A lone phenylalanine was the only aromatic residue at the site on the target, a STAS domain-containing protein from Sphingomonas. It lay on a mostly helical surface that mixed aliphatic side chains with polar and charged ones. All structures here were modelled, and all binding outcomes were predicted from them rather than measured.

Target sequence: MDSTLPLPEAADDRALRLPAHGTTVTAEDLRVRFVLAADLDDTIEVDASEVESVGQAVLQLLVAARNEAMANGQRFRIANPSQAFVNRVTSCRMAAAIGLETGDVL

Starting minibinder, 82 residues: SPNSWLAMILDNMSVISEAFKKVQKIVKKDKKKHGKVTKKTKKEIKSLLSPIYDDILKGYPPSDSIPSKEANIKDHMDIALL

Predicted structure:
Amino acid sequence: MDSTLPLPEAADDRALRLPAHGTTVTAEDLRVRFVLAADLDDTIEVDASEVESVGQAVLQLLVAARNEAMANGQRFRIANPSQAFVNRVTSCRMAAAIGLETGDVL
Amino acid sequence: SPNSWLAMILDNMSVISEAFKKVQKIVKKDKKKHGKVTKKTKKEIKSLLSPIYDDILKGYPPSDSIPSKEANIKDHMDIALL
């Protein structure tokens, strides 16, 4: 964290946090959060604890973010996935593509 | 590396989201009628997505970080059809 502006406090709010409804996304805010996370850490975490629904465009975004993290030698992790997020990702067979490889699937 | 694929998606979220909505309508109709997404319908979806990704990729020339048009369409369909 640290450029000419105060960091949006992604670290204080945990990692990057997905909104409850994944169809309400501001691209600029997410871009800034991803850039800051990539500069600060070996691991990029995306908190999915508040997700009630996640749109397909957001899922594609997560795939692209994971691919970019891996290309940069970083790890990519979905943290605290809500049941709604797990259900959606599992039914779409996207778990491996976004790094939801363990734990929270039933 | 630069955020070229990620940047492409972020810069075009509105267009991509609308594309998913159009494809989702087609998928739901096919699943209701046939219980699955048929091969004919997959071809229709590719035809719908082709000009959309042509436009998006005009702003993101081919590079090691930008998947091809065909790969982008495949990624879109993998998400939409599951």
């Amino acid at each position: 964290m640290d450029s000419t502006l105060p960091l949006p406090e992604a670290a204080d709010d945990r990692a990057l946090r997905l909104p409850a409804h994944g169809t309400t996304v501001t691209a600029e805010d997410l871009r800034v959060r991803f850039v800051l996370a990539a500069d600060l850490d070996d691991t990029i975490e995306v908190d999915a604890s508040e997700v009630e629904s996640v749109g397909q465009a957001v899922l594609q975004l997560l795939v692209a973010a994971r691919n970019e993290a891996m290309a940069n030698g970083q790890r990519f992790r979905i943290a605290n996935p809500s049941q709604a997020f797990v259900n959606r990702v599992t039914s779409c067979r996207m778990a491996a593509a976004i790094g939801l490889e363990t734990g929270d699937v039933l | 590396s630069p955020n070229s694929w990620l940047a492409m998606i972020l810069d075009n979220m509105s267009v991509i989201s609308e594309a998913f909505k159009k494809v989702q309508k087609i998928v739901k109709k096919d699943k209701k009628k046939h219980g699955k997404v048929t091969k004919k319908t997959k071809k229709e979806i590719k035809s719908l997505l082709s000009p959309i990704y042509d436009d998006i990729l005009k702003g993101y020339p081919p590079s090691d970080s930008i998947p091809s048009k065909e790969a982008n369409i495949k990624d879109h369909m993998d998400i939409a059809l599951l």

The binder's first helix laid W5, L6, I9, L10, M13 and F20 against the target's helices, with L6 meeting that phenylalanine, F34, and D11 forming a salt bridge to target R31. Binder I79 and L82 reached the region around target C92, R93 and M94. Each step made substitutions in the running best, initially this design, and was compared with it.

In the presence of I16R and A80Y, predicted binding was greatly diminished. Binder I16, in the first helix, had grazed target A57 and Q60, and A80, in the third, had grazed target Q56. The variant could not be placed reliably. Larger side chains may have crowded the interface, but neither substitution could be blamed individually.

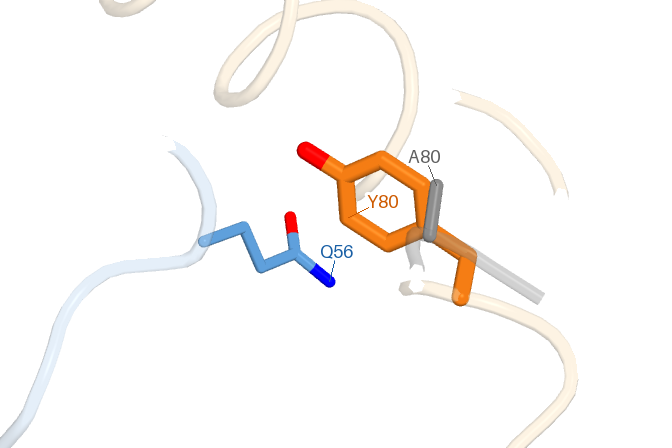
A80Y near target Q56, overlaid on the earlier pose, with the old side chain gray, the new one orange and target residues blue. Dashes in these pictures mark polar contacts in a single prediction; the text counts only contacts that most of the models share.

The D78Q mutant showed diminished binding in the prediction. Binder D78, in the third helix, had made no lasting contact with the target, and the variant's placement was uncertain, so the contacts did not explain the decline in this background.

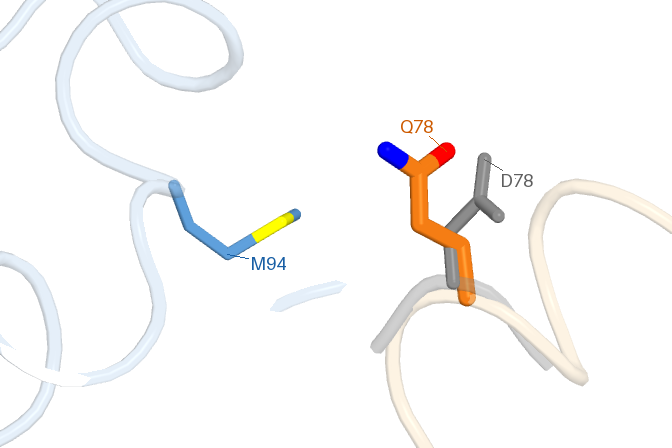
D78Q shown with target M94.

For the L82Q variant, binding was expected to be much stronger than the running best's. The binder's terminal leucine had rested against target C92 and R93; glutamine kept the first contact and hydrogen-bonded to R93. A polar residue probably suited this loop arginine better. Elsewhere, binder Q24 met target Q56, and binder F20 left target Q60. L82Q was carried forward.

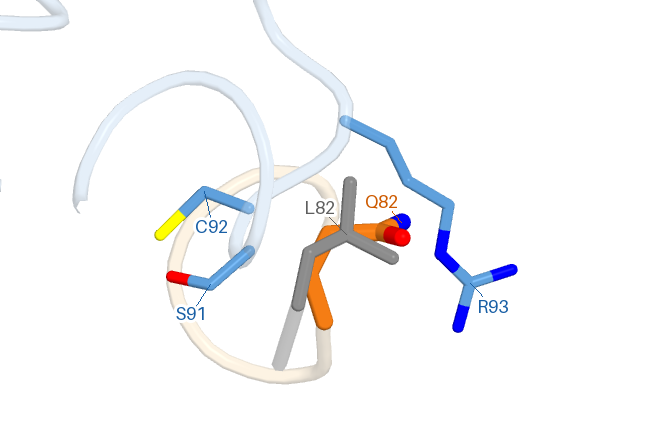
L82Q beside target S91, C92 and R93.

Making L10F sent predicted binding sharply down. In the first helix, leucine had lain against target A27, R31 and L61, and phenylalanine reached L30 and F34 as well. The extra contacts brought no benefit, perhaps because the ring was too bulky for the helix to sit comfortably.

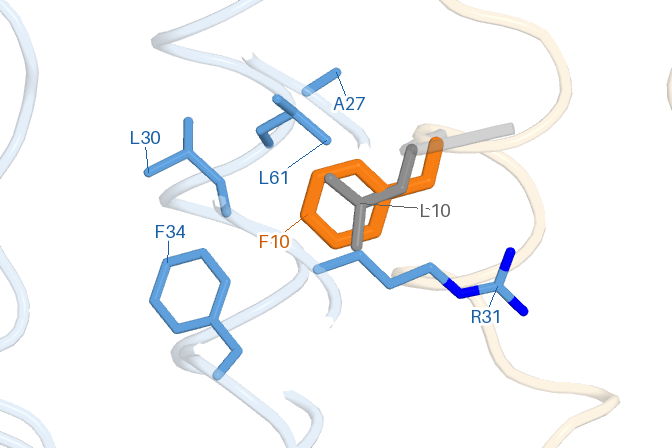
L10F among target A27, L30, R31, F34 and L61.

With L10Q present, modelled binding appeared severely diminished. No dependable arrangement of the complex emerged. Glutamine would have put an amide against the nonpolar target A27 and L61, so the two substitutions at this position together suggested a recess selective for both size and hydrophobicity.

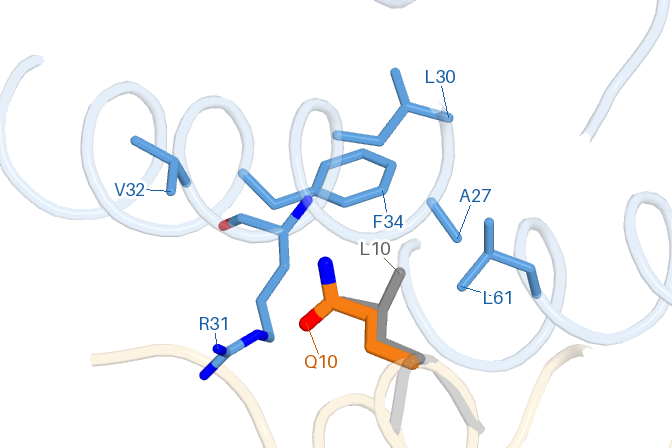
L10Q overlaid on the earlier pose, near target A27, L30, R31, F34 and L61.

The double mutant W5F and F20H had greatly diminished predicted binding. In the first helix, W5 had covered target V63, A64 and N67, while F20 had met target Q56 and A57. Both replacements offered less nonpolar surface, a possible cause, but the complex was poorly defined and their effects could not be separated.

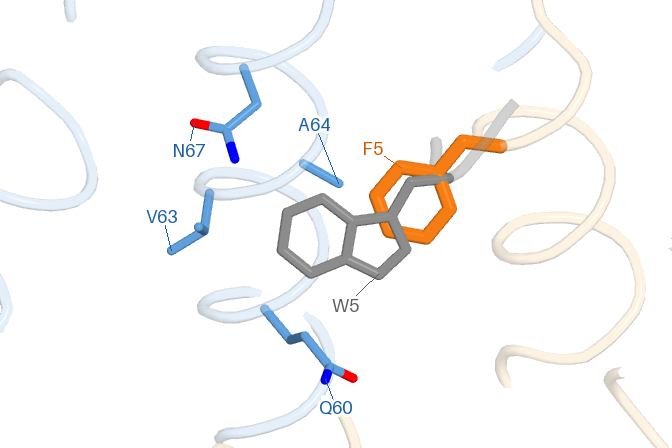
W5F overlaid on the earlier pose, with target Q60, V63, A64 and N67.

For the variant with W5S and A80S, binding was expected to be far weaker than the running best's. Its position on the target was unresolved. Serine could hardly replace the indole over target V63, A64 and N67, although the new hydroxyl at binder position 80, near target Q56, may also have mattered.

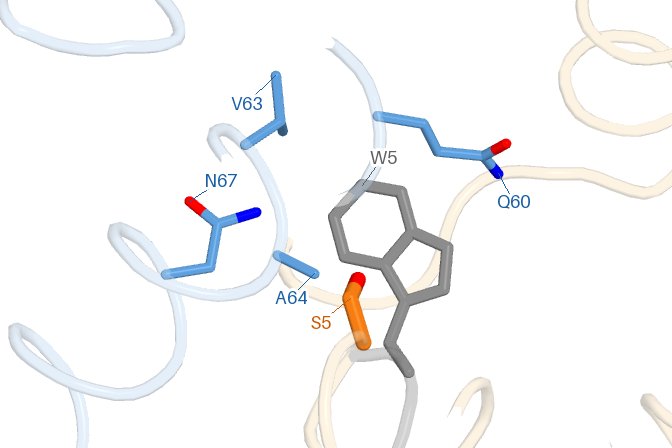
W5S facing target Q60, V63, A64 and N67.

When M13G and A80S were made together, computed binding fell steeply. Binder M13 had nestled against target A27, A57 and V58, and the variant gave no trustworthy complex. Glycine removed that side chain and may have loosened the first helix, but A80S was never tested alone, so its share remained unknown.

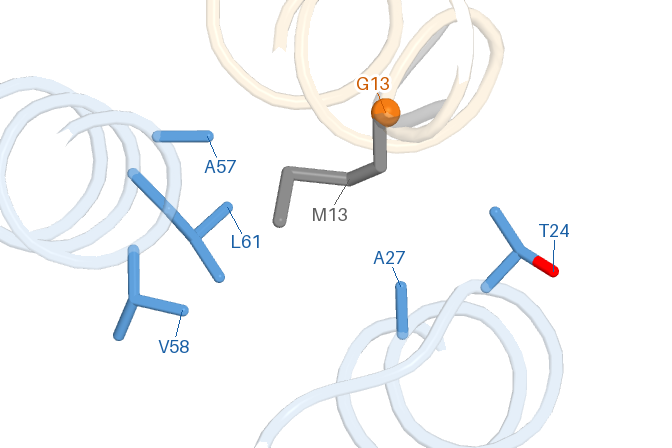
M13G overlaid on the earlier pose, among target T24, A27, A57, V58 and L61.

In the presence of D75L, predicted binding was enhanced. The aspartate in the third helix had only skimmed target Q60, whereas leucine settled against Q60, V63 and M94, plausibly covering nonpolar surface ill suited to a carboxylate. Among other shifts, binder I16 closed on target A57, and binder Y53 gained a hydrogen bond to target Q60. D75L joined L82Q in the running best.

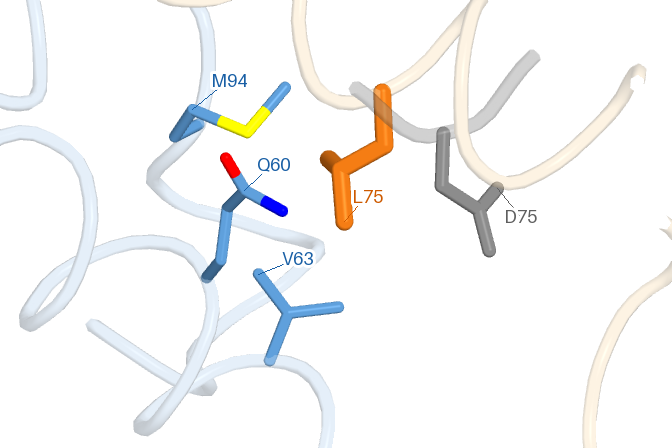
D75L beside target Q60, V63 and M94.

The L75E mutant had diminished binding in the model. Glutamate lost target M94 and only brushed Q60 and V63, while hydrogen bonds from binder Y53 and H76 to target Q60 and Q56, respectively, disappeared. Both acidic residues had now ranked below leucine, supporting a hydrophobic preference here.

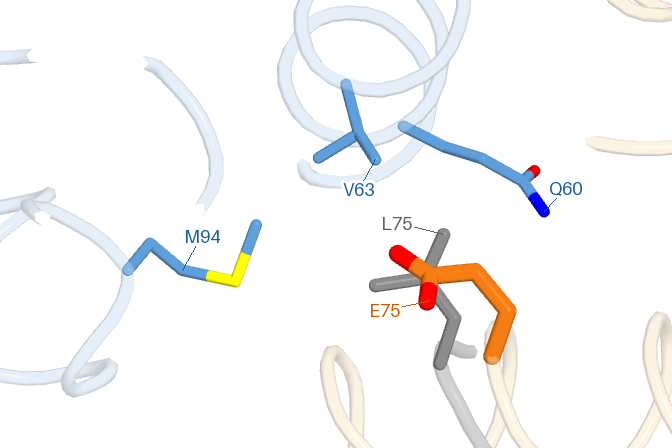
L75E beside target Q60, V63 and M94.

For the I16L variant, expected binding was weaker than the running best's. Isoleucine had pressed against target A57, but leucine made only glancing contact with Q56, A57 and Q60. Since the two are isomers, the difference probably lay in shape, with branching nearer the backbone fitting better.

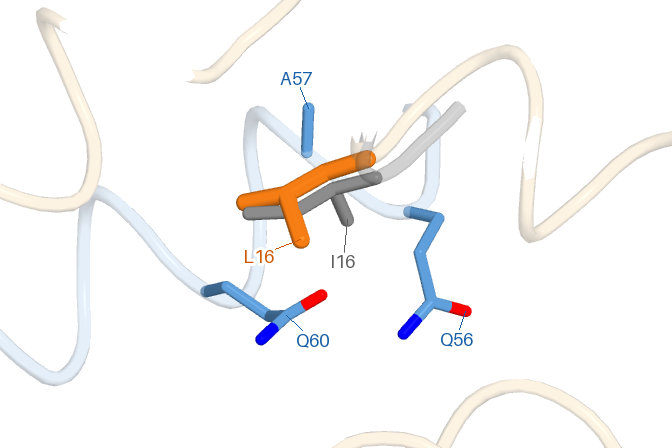
I16L near target Q56, A57 and Q60.

Making W5Y and P62K left predicted binding about where it was. Tyrosine retained target A64 and N67 but lost V63, and binder position 62, in a loop, engaged the target neither before nor after. Another large aromatic thus seemed tolerable at position 5, at least in this pairing. Neither substitution was kept.

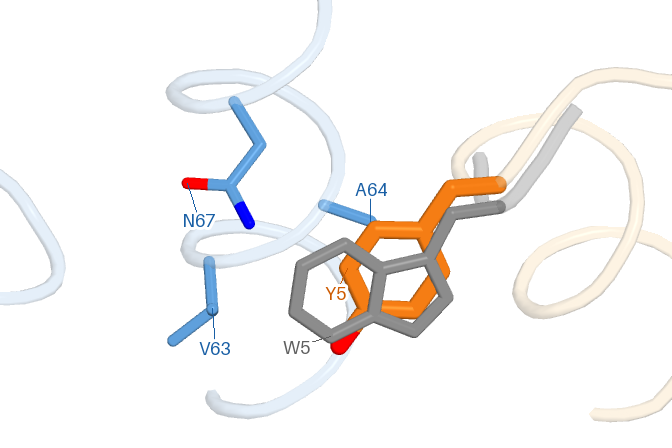
W5Y facing target V63, A64 and N67.

With L6V and I79K present, modelled binding appeared greatly diminished. Binder L6 had contacted target F34, L61, A65 and E68. Binder I79, in the third helix, had lain against target Q56, L59, Q60 and M94, with a backbone hydrogen bond to R88. The variant could not be positioned with confidence; shortening one hydrophobic residue, putting a charge at the other, or both could have been responsible.

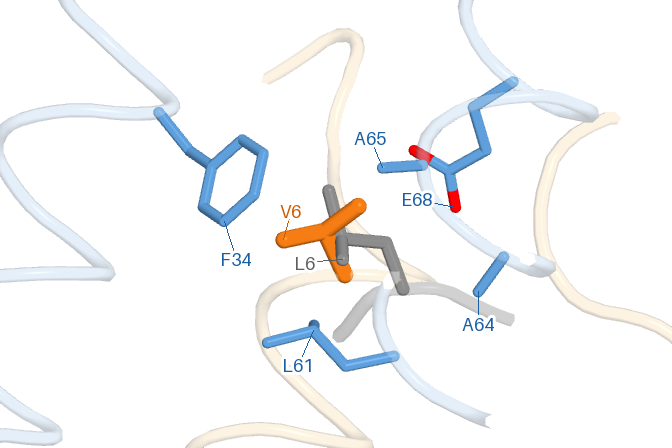
L6V among target F34, L61, A64, A65 and E68.

The double mutant F20D and D78Q showed enhanced predicted binding. Binder D20 kept the phenylalanine's contact with target Q56 and added a hydrogen bond to it, and binder H76 gained one to Q56 too. Binder Q78 hydrogen-bonded to the backbone of target C92 and R93, where aspartate had scarcely reached C92. D78Q alone had ranked lower in the starting design, so any benefit from it apparently depended on F20D or on the substitutions already adopted. Both were carried forward.

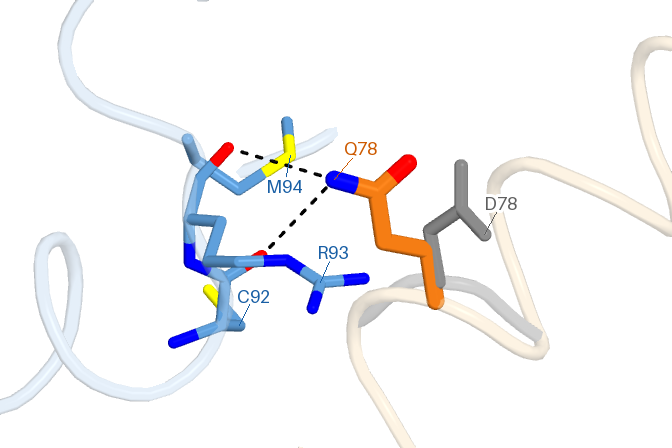
D78Q beside target C92, R93 and M94.

For the variant with L6F and I9V, binding was expected to be on par with the running best's. In the first helix, F6 retained target F34, L61, A64 and A65 but lost E68, and V9 still met target Q60 and L61. These positions seemed to tolerate other hydrophobic residues, though the opposite size changes may have compensated for each other. The pair was not adopted.

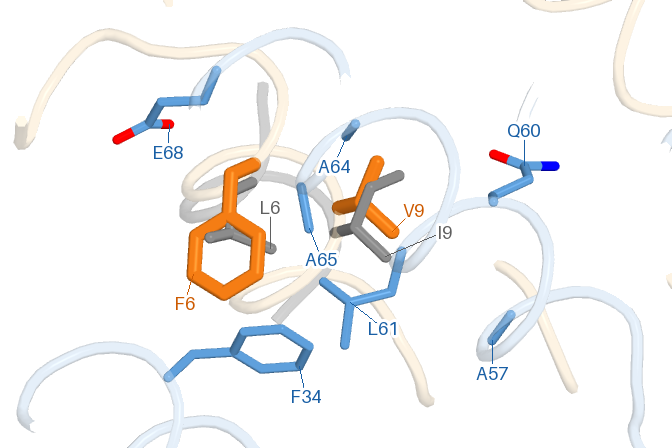
L6F and I9V with target F34, A57, Q60, L61, A64, A65 and E68.

When Q78I was made, predicted binding went down. Isoleucine, lacking an amide, gave up the hydrogen bonds to the backbone of target C92 and R93 and only grazed C92 and M94. Bonds from binder D20 and H76 to target Q56, and from binder I79 to target R88, also vanished, suggesting that glutamine helped seat the third helix in this background.

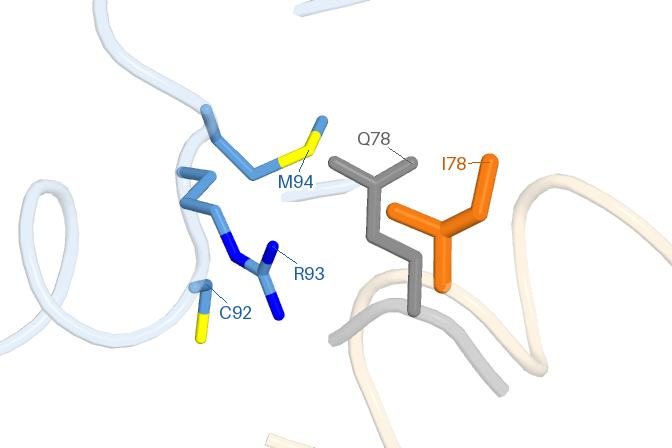
Q78I beside target C92, R93 and M94.

In the presence of A71E, computed binding appeared essentially unaffected. Neither residue at this third-helix position made persistent contact with the target, which probably explained why the added charge mattered little. Alanine was retained.

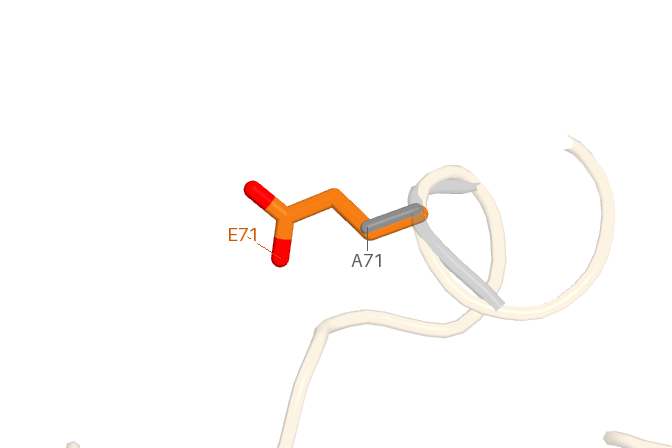
A71E, with no target residue close enough to be drawn.

The Y53Q mutant largely preserved predicted binding. Tyrosine, in the second helix, had hydrogen-bonded to target Q60; glutamine did not engage the target, while binder I16 gained contact with target Q56. The hydrogen bond seemed dispensable, or its loss was offset. The running best stayed unchanged.

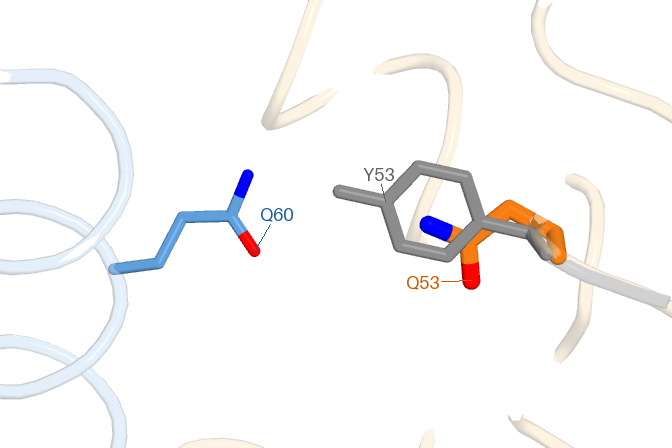
Y53Q shown with target Q60.

The best design overall carried F20D, D75L, D78Q and L82Q. Its interface was modelled with confidence, and its predicted binding ranked far above that of the start.

Final sequence: SPNSWLAMILDNMSVISEADKKVQKIVKKDKKKHGKVTKKTKKEIKSLLSPIYDDILKGYPPSDSIPSKEANIKLHMQIALQ

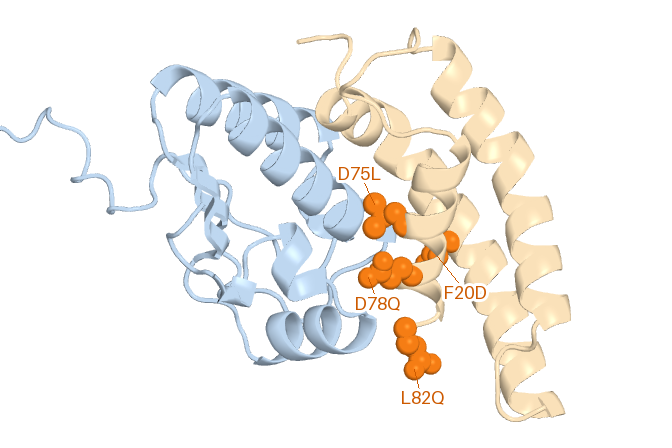
The whole final complex, with the target pale blue, the binder pale orange and the side chains that differ from the start as orange spheres.

The predictions favored a binder with a closely fitted hydrophobic first helix: leucine at position 10 against target R31 and L61, isoleucine at 16 against target A57 and, on the evidence of paired substitutions, methionine at 13 and tryptophan or tyrosine at 5. Binder positions 6 and 9 allowed some nonpolar variation. On the third helix, they favored leucine at 75 and, less certainly, isoleucine at 79, both against target M94.

Around this core, the predictions favored hydrogen-bonding side chains: glutamine at 82 for target R93, and aspartate at 20 for target Q56 together with glutamine at 78 for the backbone of target C92 and R93. Binder positions 53 and 71 mattered little in the variants tried. The choices to avoid were an aromatic or polar residue at 10, leucine at 16, an acid at 75, a nonpolar replacement for the glutamine at 78, and probably very small residues at 5 and 13 or positive charges at 16 and 79.